Target, large ribosomal subunit protein uL10: MALNFEAKKAVVEQVNAVAIGAVSVGAAEYRGLNVEQMTNLRSAAIEADVSLRVVKNTLAKRALAETGCECILPVLSGPVILGFSQEDPGAVARVFRDFIKENKDLVVKGLGVSGEFVDADQLKRIASLPTKDQAISMLMALMLAPTEKLVRTLNEVPTKLTRVVAAVRDQKQ

Starting binder, a nanobody (VHH): QLQLVESGGGLVQAGGSMRLSCAASRNVDDAVMGWHRQAPGKQRELVAKIDDFGALYADSVKGRFTISRDNTKNTVYLQMNSLKVEDTAVYYCAAYDFDYLERYWGQGTQVTVSS

In silico complex, binder last:
Amino acid sequence: MALNFEAKKAVVEQVNAVAIGAVSVGAAEYRGLNVEQMTNLRSAAIEADVSLRVVKNTLAKRALAETGCECILPVLSGPVILGFSQEDPGAVARVFRDFIKENKDLVVKGLGVSGEFVDADQLKRIASLPTKDQAISMLMALMLAPTEKLVRTLNEVPTKLTRVVAAVRDQKQ
Amino acid sequence: QLQLVESGGGLVQAGGSMRLSCAASRNVDDAVMGWHRQAPGKQRELVAKIDDFGALYADSVKGRFTISRDNTKNTVYLQMNSLKVEDTAVYYCAAYDFDYLERYWGQGTQVTVSS
Repeated sequence: MALNFEAKKAVVEQVNAVAIGAVSVGAAEYRGLNVEQMTNLRSAAIEADVSLRVVKNTLAKRALAETGCECILPVLSGPVILGFSQEDPGAVARVFRDFIKENKDLVVKGLGVSGEFVDADQLKRIASLPTKDQAISMLMALMLAPTEKLVRTLNEVPTKLTRVVAAVRDQKQ
Repeated sequence: QLQLVESGGGLVQAGGSMRLSCAASRNVDDAVMGWHRQAPGKQRELVAKIDDFGALYADSVKGRFTISRDNTKNTVYLQMNSLKVEDTAVYYCAAYDFDYLERYWGQGTQVTVSS
């Protein structure tokens, strides 16, 4: 049963409000998931402060255009579920990554992080970005562990981030 | 491919009104049109957008600004009433064309609200 015009307008407004504030967005095909799997996905999203929404692509086009989430519009085909995170750029990716371990039928279509499109094959990389809490924990571990060991660990993390930043910068050229 | 030309900007006193126009170089059947603004030292922000489901406004301009569209002239308007000094910015016309999956910008027009 199709939504009437006023209901469609309300959906566009609701999704737009979430999209304006989001630092990351993810789109995934959910067609193969049963009701229990969908409930589990929604529960995982709630725990991660990720807003999940099933939205028809015609309405999603209107809702996401002119927002920082606009970059994912080209990958919206077929039935998709959208995930939004307001403060954690890796949260949507982590929810999808962790869910896929138990539920192979979820197919990620793409991600948007801070207005930049990220291909679905980069899911694990985005999911591995440090959260605010992880950065604090890493600093506290430095205070407790031998200097030599901690320096090696810190170099590995910044090196990965530096290569990602450099690759993005080179692609802009 | 798509050109957007803004007009109507300038100087206005607080409490006054101004109307911006944006002419598109071609008819776009499947697009979202909108206005963004950038105040000095701030990031560009969406002010209003319009599509076939209607108009949406930023909270800061709701009730004062009205976006409208004349499809016969390929023109989008922004009527700005009850202007405040904080509305001072460069206003950009924007379009996202769903046929080409691309964003287009106008050149911008300065709006200055004096107290």

The site on uL10 is mostly helical, combining residues near the N-terminus with a stretch from Leu59 to Pro74 that includes a loop at Ala65 to Thr67. Residues are numbered sequentially along each chain, not by an antibody scheme, and every mutation is in the binder. All structures and binding effects here are computed, and confirming them would take experiments.

## Mutant 1

What are phenylalanine 53 to glycine and phenylalanine 98 to tyrosine likely to do to binding?

Prediction: Likely diminish it greatly, so the starting design stays. Phe53 in CDR2 rests against the target's Phe5, Lys8, Leu59 and Arg62, while Phe98 in CDR3 meets the target's Lys61, Arg62 and Ala65. With one ring deleted and a hydroxyl added to the other, the binder cannot be placed reliably. Either change could be responsible.

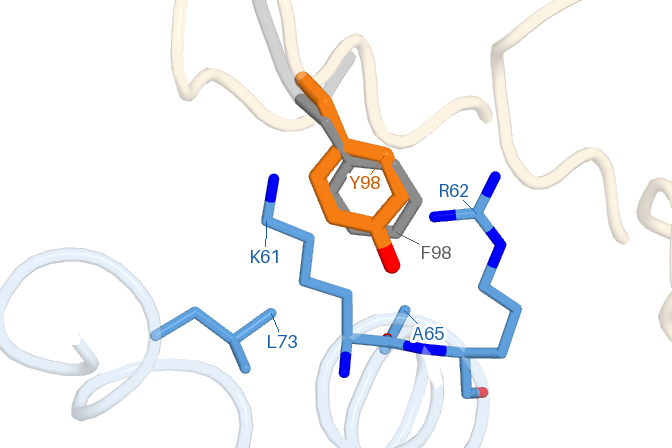
Phenylalanine 98 to tyrosine, overlaid on the earlier pose, with the old side chain gray, the new one orange and target Lys61, Arg62, Ala65 and Leu73 blue. In every panel, a dashed line is a polar contact in that particular model; the description keeps to bonds found in a majority of the models.

## Mutant 2

In the computational model, do valine 32 to proline and phenylalanine 98 to serine tighten or loosen the complex?

Prediction: They loosen it severely relative to the starting design. Val32 in CDR1 and Phe98 in CDR3 both touch target Ala65. Proline may distort the backbone and serine offers little nonpolar surface, though their effects cannot be separated.

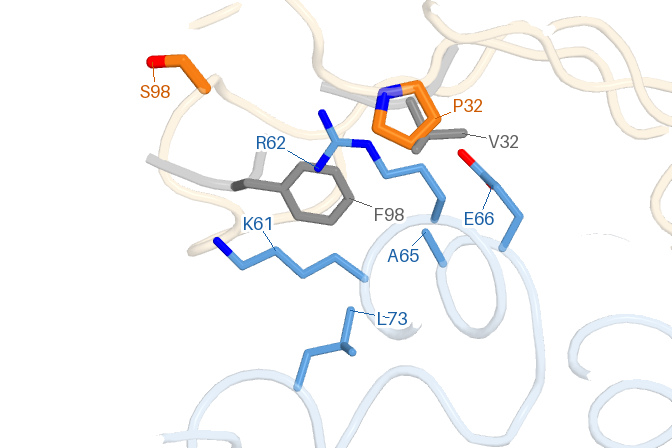
Valine 32 to proline and phenylalanine 98 to serine, overlaid on the earlier pose near target Lys61, Arg62 and Ala65.

## Mutant 3

Suppose someone changes glycine 54 to isoleucine. Would that be an upgrade for binding?

Prediction: Yes, an upgrade, and this becomes the best design so far. Gly54 in CDR2 has no consistent contact, whereas isoleucine reaches target Lys9 and Glu13, plausibly lying along the hydrocarbon parts of these charged side chains. Binder Phe53 also gains contact with target Lys9 and Val12, and a salt bridge to target Arg62 passes from the binder's Asp30 to its Asp51.

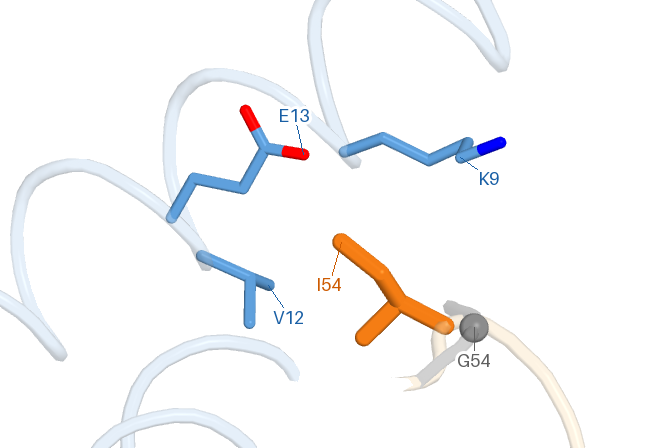
Glycine 54 to isoleucine near target Lys9, Val12 and Glu13, with the old binder overlaid on the new pose.

## Mutant 4

Which direction does binding move with lysine 49 to glutamate and leucine 56 to tyrosine?

Prediction: Sharply downward, so the Ile54 design stands. In CDR2, Lys49 hydrogen-bonds to the backbone of target Arg62, Ala63 and Ala65 and touches target Glu66, while Leu56 lies against target Glu13 and Asn16. Glutamate cannot donate those bonds and may repel Glu66, although the bulkier tyrosine could also contribute.

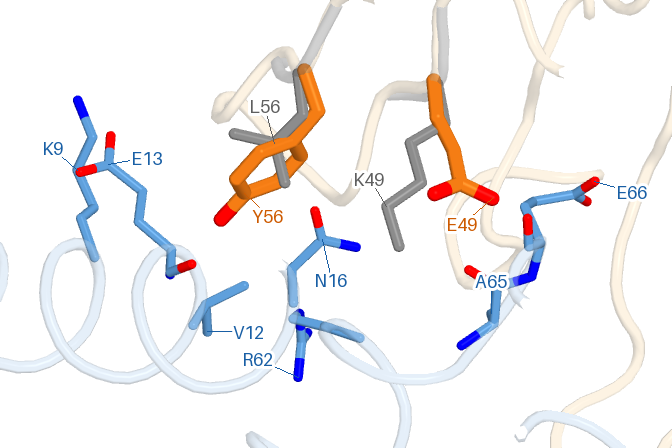
Lysine 49 to glutamate and leucine 56 to tyrosine, overlaid on the earlier pose near target Glu13, Asn16, Arg62 and Glu66.

## Mutant 5

What verdict would you give phenylalanine 53 to glycine on its own?

Prediction: Very unfavourable; binding falls far below the best design so far. The binder's ring sits among target Phe5, Lys8, Lys9, Val12 and Arg62. Removing it is enough to leave no dependable model of the complex, which suggests that it anchors CDR2.

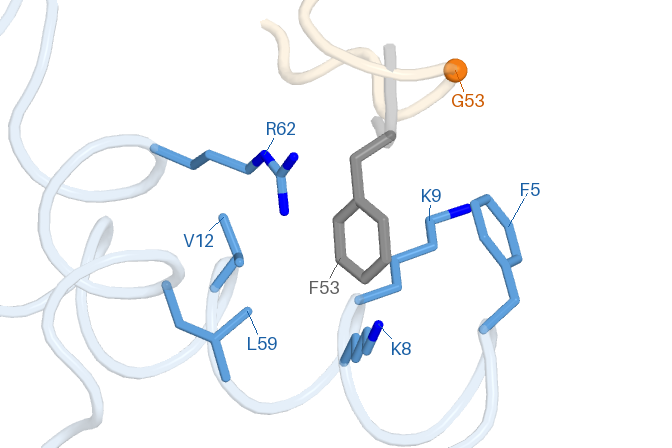
Phenylalanine 53 to glycine beside target Phe5, Lys8, Val12 and Arg62.

## Mutant 6

What are aspartate 51 to glycine and phenylalanine 98 to methionine likely to do to binding?

Prediction: Likely weaken it substantially, and neither is kept. Asp51 in CDR2 forms a salt bridge with target Arg62, and binder Phe98 leans on that arginine and target Lys61. Glycine removes the charge and methionine replaces a flat ring with a flexible chain, so both may disturb the hold on Arg62.

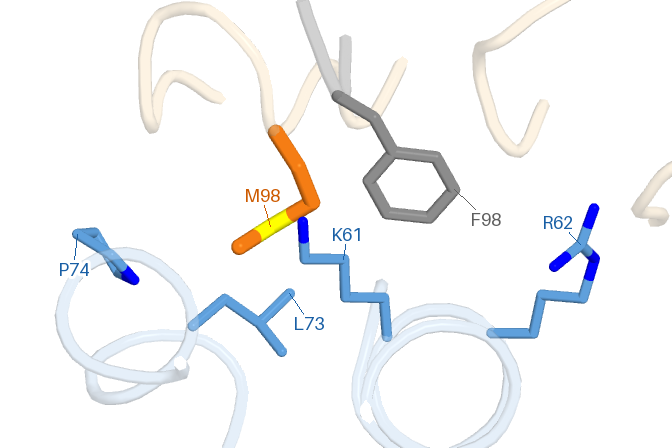
Phenylalanine 98 to methionine, overlaid on the earlier pose near target Lys61 and Arg62.

## Mutant 7

Do phenylalanine 53 to glutamine and arginine 103 to asparagine tighten or loosen the modelled complex?

Prediction: They loosen it greatly, and both are dropped. Arg103 in CDR3 forms salt bridges with target Glu66 and Glu70, which short, neutral asparagine cannot reproduce. Glutamine meanwhile puts a polar amide in place of the binder's ring at 53, so two parts of the interface probably suffer.

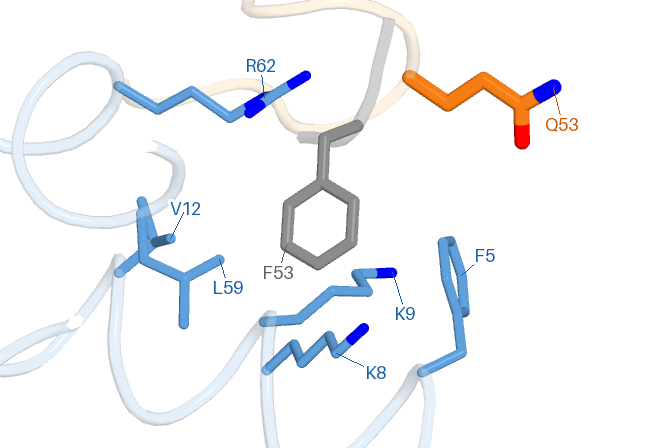
Phenylalanine 53 to glutamine, overlaid on the earlier pose near target Phe5, Val12 and Arg62.

## Mutant 8

Suppose someone changes aspartate 52 to glutamine. Would that be an upgrade?

Prediction: No, a large downgrade, and the aspartate stays. Asp52 in CDR2 makes a salt bridge with target Arg62. Glutamine can still hydrogen-bond but is longer and uncharged, so the position appears to need aspartate's charge, its short reach or both.

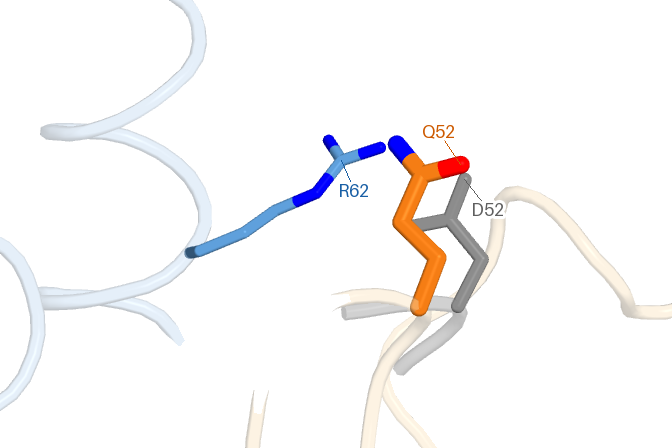
Aspartate 52 to glutamine beside target Arg62.

## Mutant 9

Which direction does binding move with phenylalanine 53 to glutamate and arginine 103 to asparagine?

Prediction: Steeply downward from the best design so far. Although target Lys8, Lys9 and Arg62 surround binder position 53, a negative charge there does not make up for the changes. Loss of the ring and loss of the salt bridges from binder Arg103 are both plausible causes.

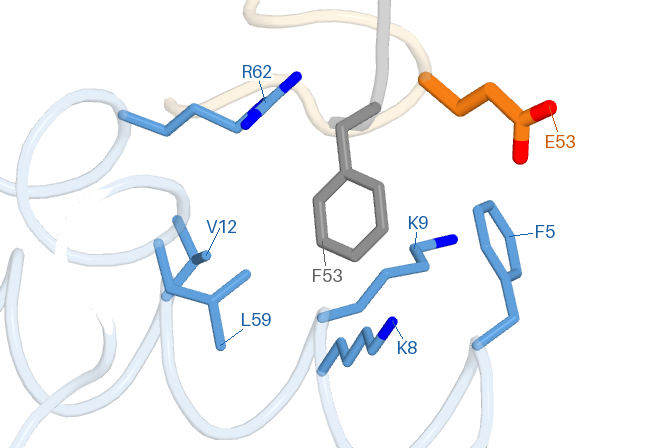
Phenylalanine 53 to glutamate, overlaid on the earlier pose near target Lys8, Lys9 and Arg62.

## Mutant 10

What verdict would you give leucine 101 to valine?

Prediction: Unfavourable; binding goes down, and valine is not kept. Either side chain at this CDR3 position touches target Pro74, but with valine, binder Phe98 loses its contact with target Arg62. The shorter side chain may support the loop's fit less well.

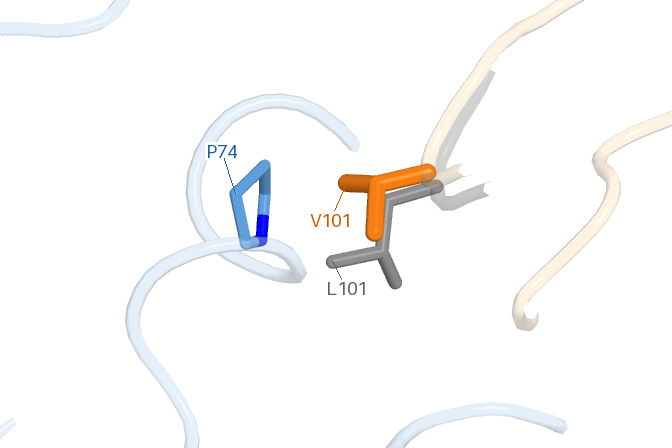
Leucine 101 to valine beside target Pro74.

## Mutant 11

What are isoleucine 54 to tryptophan and tyrosine 96 to arginine likely to do to binding?

Prediction: Likely reduce it drastically, so both are discarded. Tryptophan may be too large for the space binder Ile54 occupies beside target Lys9 and Glu13. Tyr96 in CDR3 covers target Ala65, Glu70 and Leu73, a partly nonpolar surface that arginine may fit poorly. The modelled complex is too uncertain to tell which matters more.

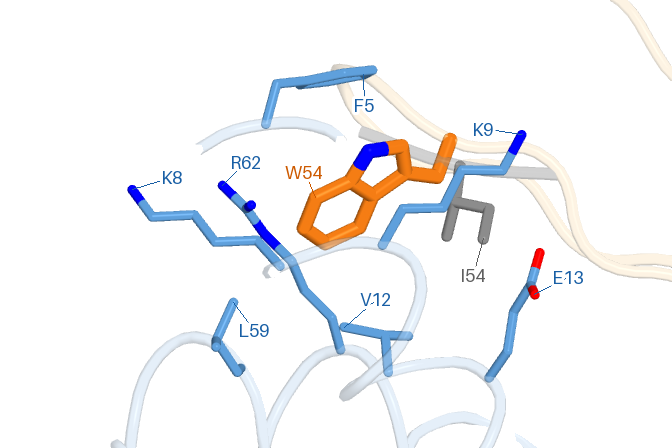
Isoleucine 54 to tryptophan beside target Lys9, Val12 and Glu13.

## Mutant 12

In the model, do phenylalanine 53 to glutamine and arginine 103 to glycine tighten or loosen the complex?

Prediction: They leave it much looser than with the best design so far. Glycine at binder position 103 has no side chain to pair with target Glu66 and Glu70, and the ring at binder position 53 is gone again. Since both change together, the arginine's own contribution is unresolved.

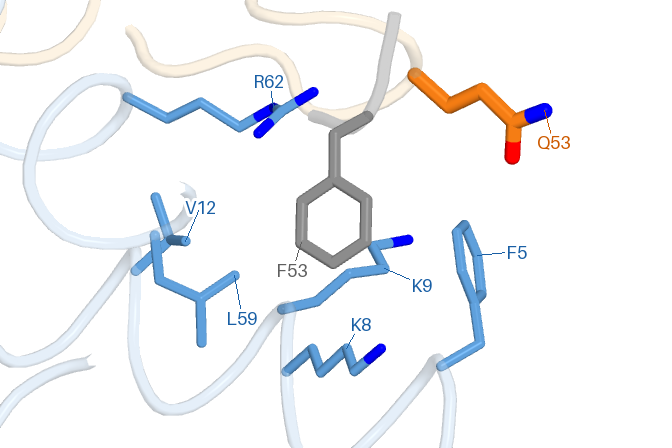
Phenylalanine 53 to glutamine, overlaid on the earlier pose near target Phe5, Lys8 and Lys9.

## Mutant 13

Suppose someone changes phenylalanine 53 to glycine and isoleucine 54 to leucine. Is that an upgrade?

Prediction: No, a major downgrade, and neither carries forward. Glycine at 53 is very damaging alone, so it could account for the result. That leaves open whether leucine could replace the binder's isoleucine against target Lys9 and Glu13.

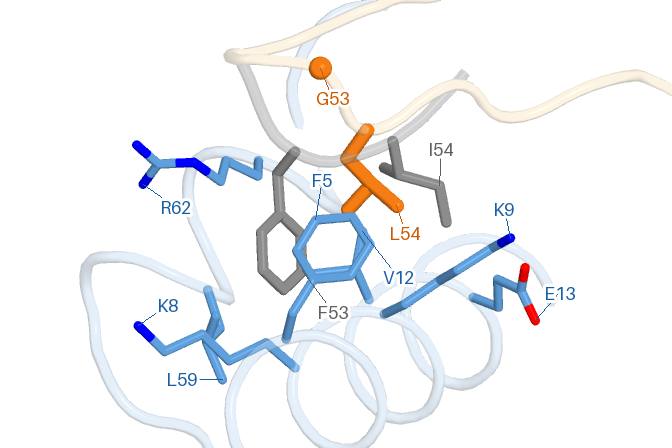
Phenylalanine 53 to glycine and isoleucine 54 to leucine beside target Phe5, Lys9, Val12 and Glu13.

## Mutant 14

Which way does binding move with aspartate 51 to serine and tyrosine 96 to arginine?

Prediction: Far downward, leaving the best design so far unchanged. Serine cannot keep the salt bridge to target Arg62, and arginine gives up the ring that meets target Ala65, Glu70 and Leu73. Any attraction between the new arginine and Glu70 seems insufficient to offset the combined changes.

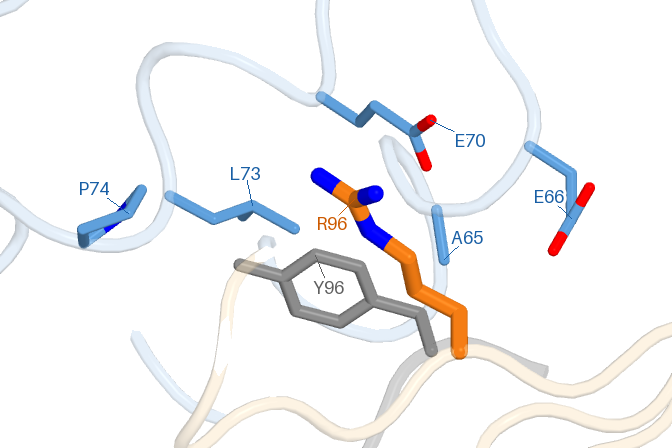
Tyrosine 96 to arginine beside target Ala65, Glu70 and Leu73.

## Mutant 15

What verdict would you give alanine 95 to glutamate?

Prediction: Strongly unfavourable; binding drops sharply, and alanine stays. Ala95 in CDR3 only grazes target Glu66, so lost contact explains little. Glutamate may instead repel Glu66 or crowd the base of the binder's loop.

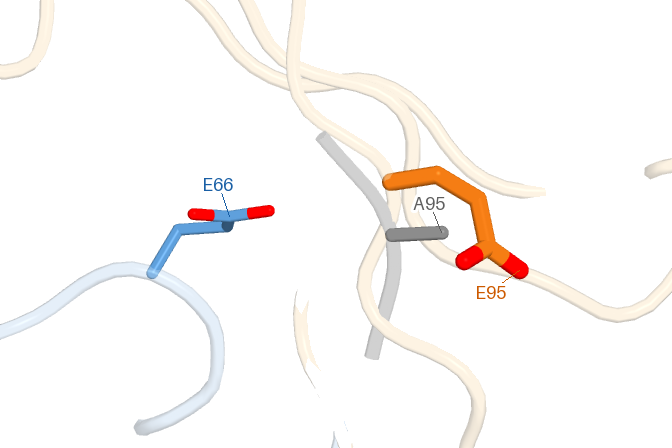
Alanine 95 to glutamate beside target Glu66.

## Mutant 16

What's phenylalanine 53 to asparagine likely to do to binding?

Prediction: Likely diminish it greatly, so it is set aside. A small polar amide probably cannot fill the space that the binder's ring occupies between target Phe5, Lys8, Lys9, Val12 and Arg62. This fits the results with glycine, glutamine and glutamate, none of which is aromatic.

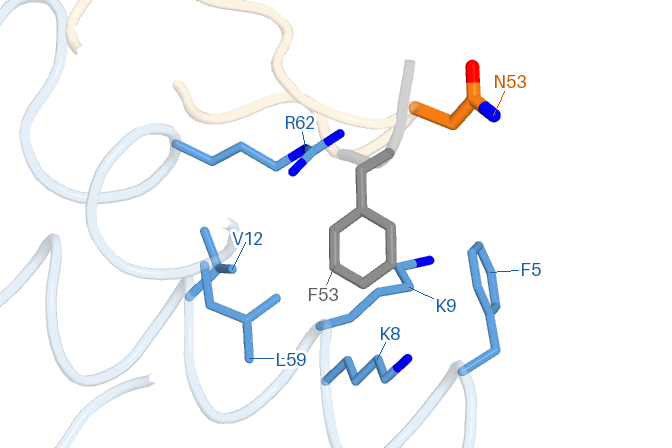
Phenylalanine 53 to asparagine, overlaid on the earlier pose near target Phe5, Val12 and Arg62.

## Mutant 17

Do phenylalanine 53 to tyrosine and leucine 56 to histidine tighten or loosen the modelled complex?

Prediction: They tighten it, and both join Ile54 in the best design so far. Tyrosine keeps the ring's contacts and adds target Leu59. Histidine touches target Ile20, whereas leucine meets target Glu13 and Asn16. Binder Ile54 trades target Lys9 for Asn16, and the salt bridge to target Arg62 returns from the binder's Asp51 to its Asp30. Retaining an aromatic ring plausibly preserves the anchor, but the gain belongs to the pair.

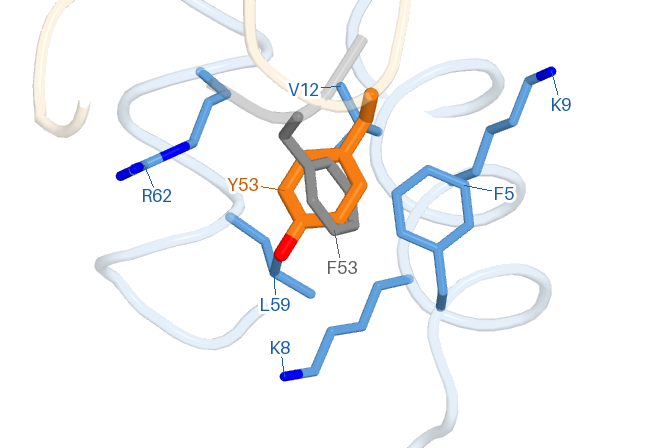
Phenylalanine 53 to tyrosine beside target Phe5, Val12, Leu59 and Arg62.

## Mutant 18

Suppose someone changes phenylalanine 98 to leucine and leucine 101 to tyrosine. Would that be an upgrade?

Prediction: Yes, an upgrade, and both are kept. Binder Leu98 gives up target Ala65 but still touches target Lys61 and Arg62, and gains a backbone hydrogen bond with Lys61. Binder Tyr101 retains target Pro74, extends to target Leu73 and Lys61, and also hydrogen-bonds to that lysine. The added bonds and wider coverage may explain the gain, though neither mutation is tested alone.

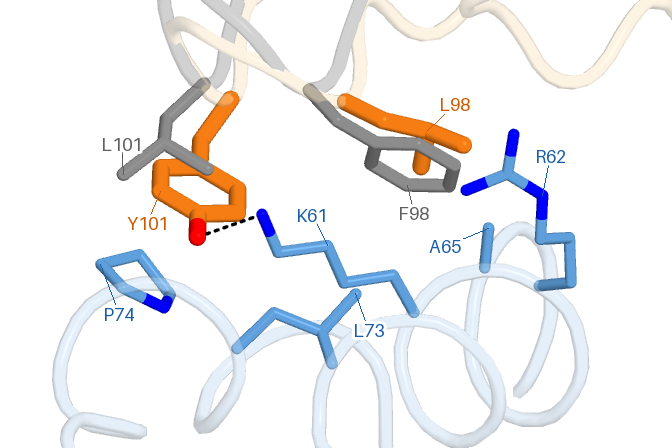
Phenylalanine 98 to leucine and leucine 101 to tyrosine beside target Lys61, Arg62, Leu73 and Pro74.

## Which design is best overall?

Mutant 18, which carries Tyr53, Ile54, His56, Leu98 and Tyr101, is predicted to bind far better than the starting design, and its interface is modelled with confidence.

Its sequence: QLQLVESGGGLVQAGGSMRLSCAASRNVDDAVMGWHRQAPGKQRELVAKIDDYIAHYADSVKGRFTISRDNTKNTVYLQMNSLKVEDTAVYYCAAYDLDYYERYWGQGTQVTVSS

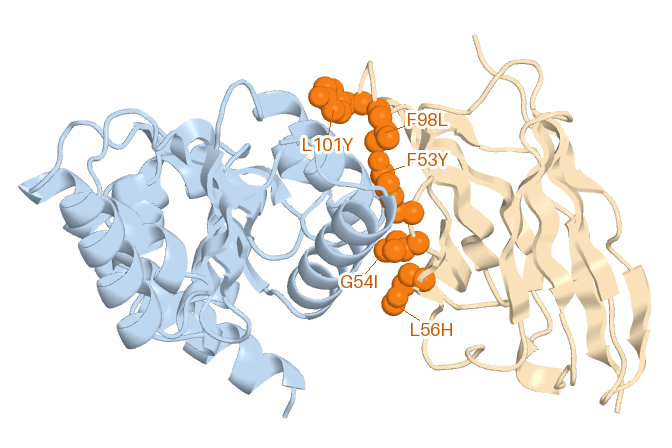
The whole final complex, with the target pale blue, the binder pale orange and the side chains that differ from the start as orange spheres.

## What does this target want from a binder?

In CDR2, the predictions favour an aromatic ring at 53 against target Phe5, Val12 and their neighbours, isoleucine at 54 along the same helix, and aspartate at 52 paired with target Arg62. Binder Asp30 and Asp51 also flank that arginine. Histidine at 56 is favoured together with tyrosine at 53, as is the CDR3 pairing of Leu98 and Tyr101 around target Lys61.

The best models also retain binder Lys49 for hydrogen bonds to the target backbone, binder Tyr96 over target Ala65 and Leu73, and binder Arg103 opposite target Glu66 and Glu70, although these are tested only in double mutants.

The predictions argue against glycine or a polar, nonaromatic side chain at binder position 53, a neutral glutamine at 52 and a shorter side chain at 101. They also disfavour placing glutamate near target Glu66, most clearly at binder position 95.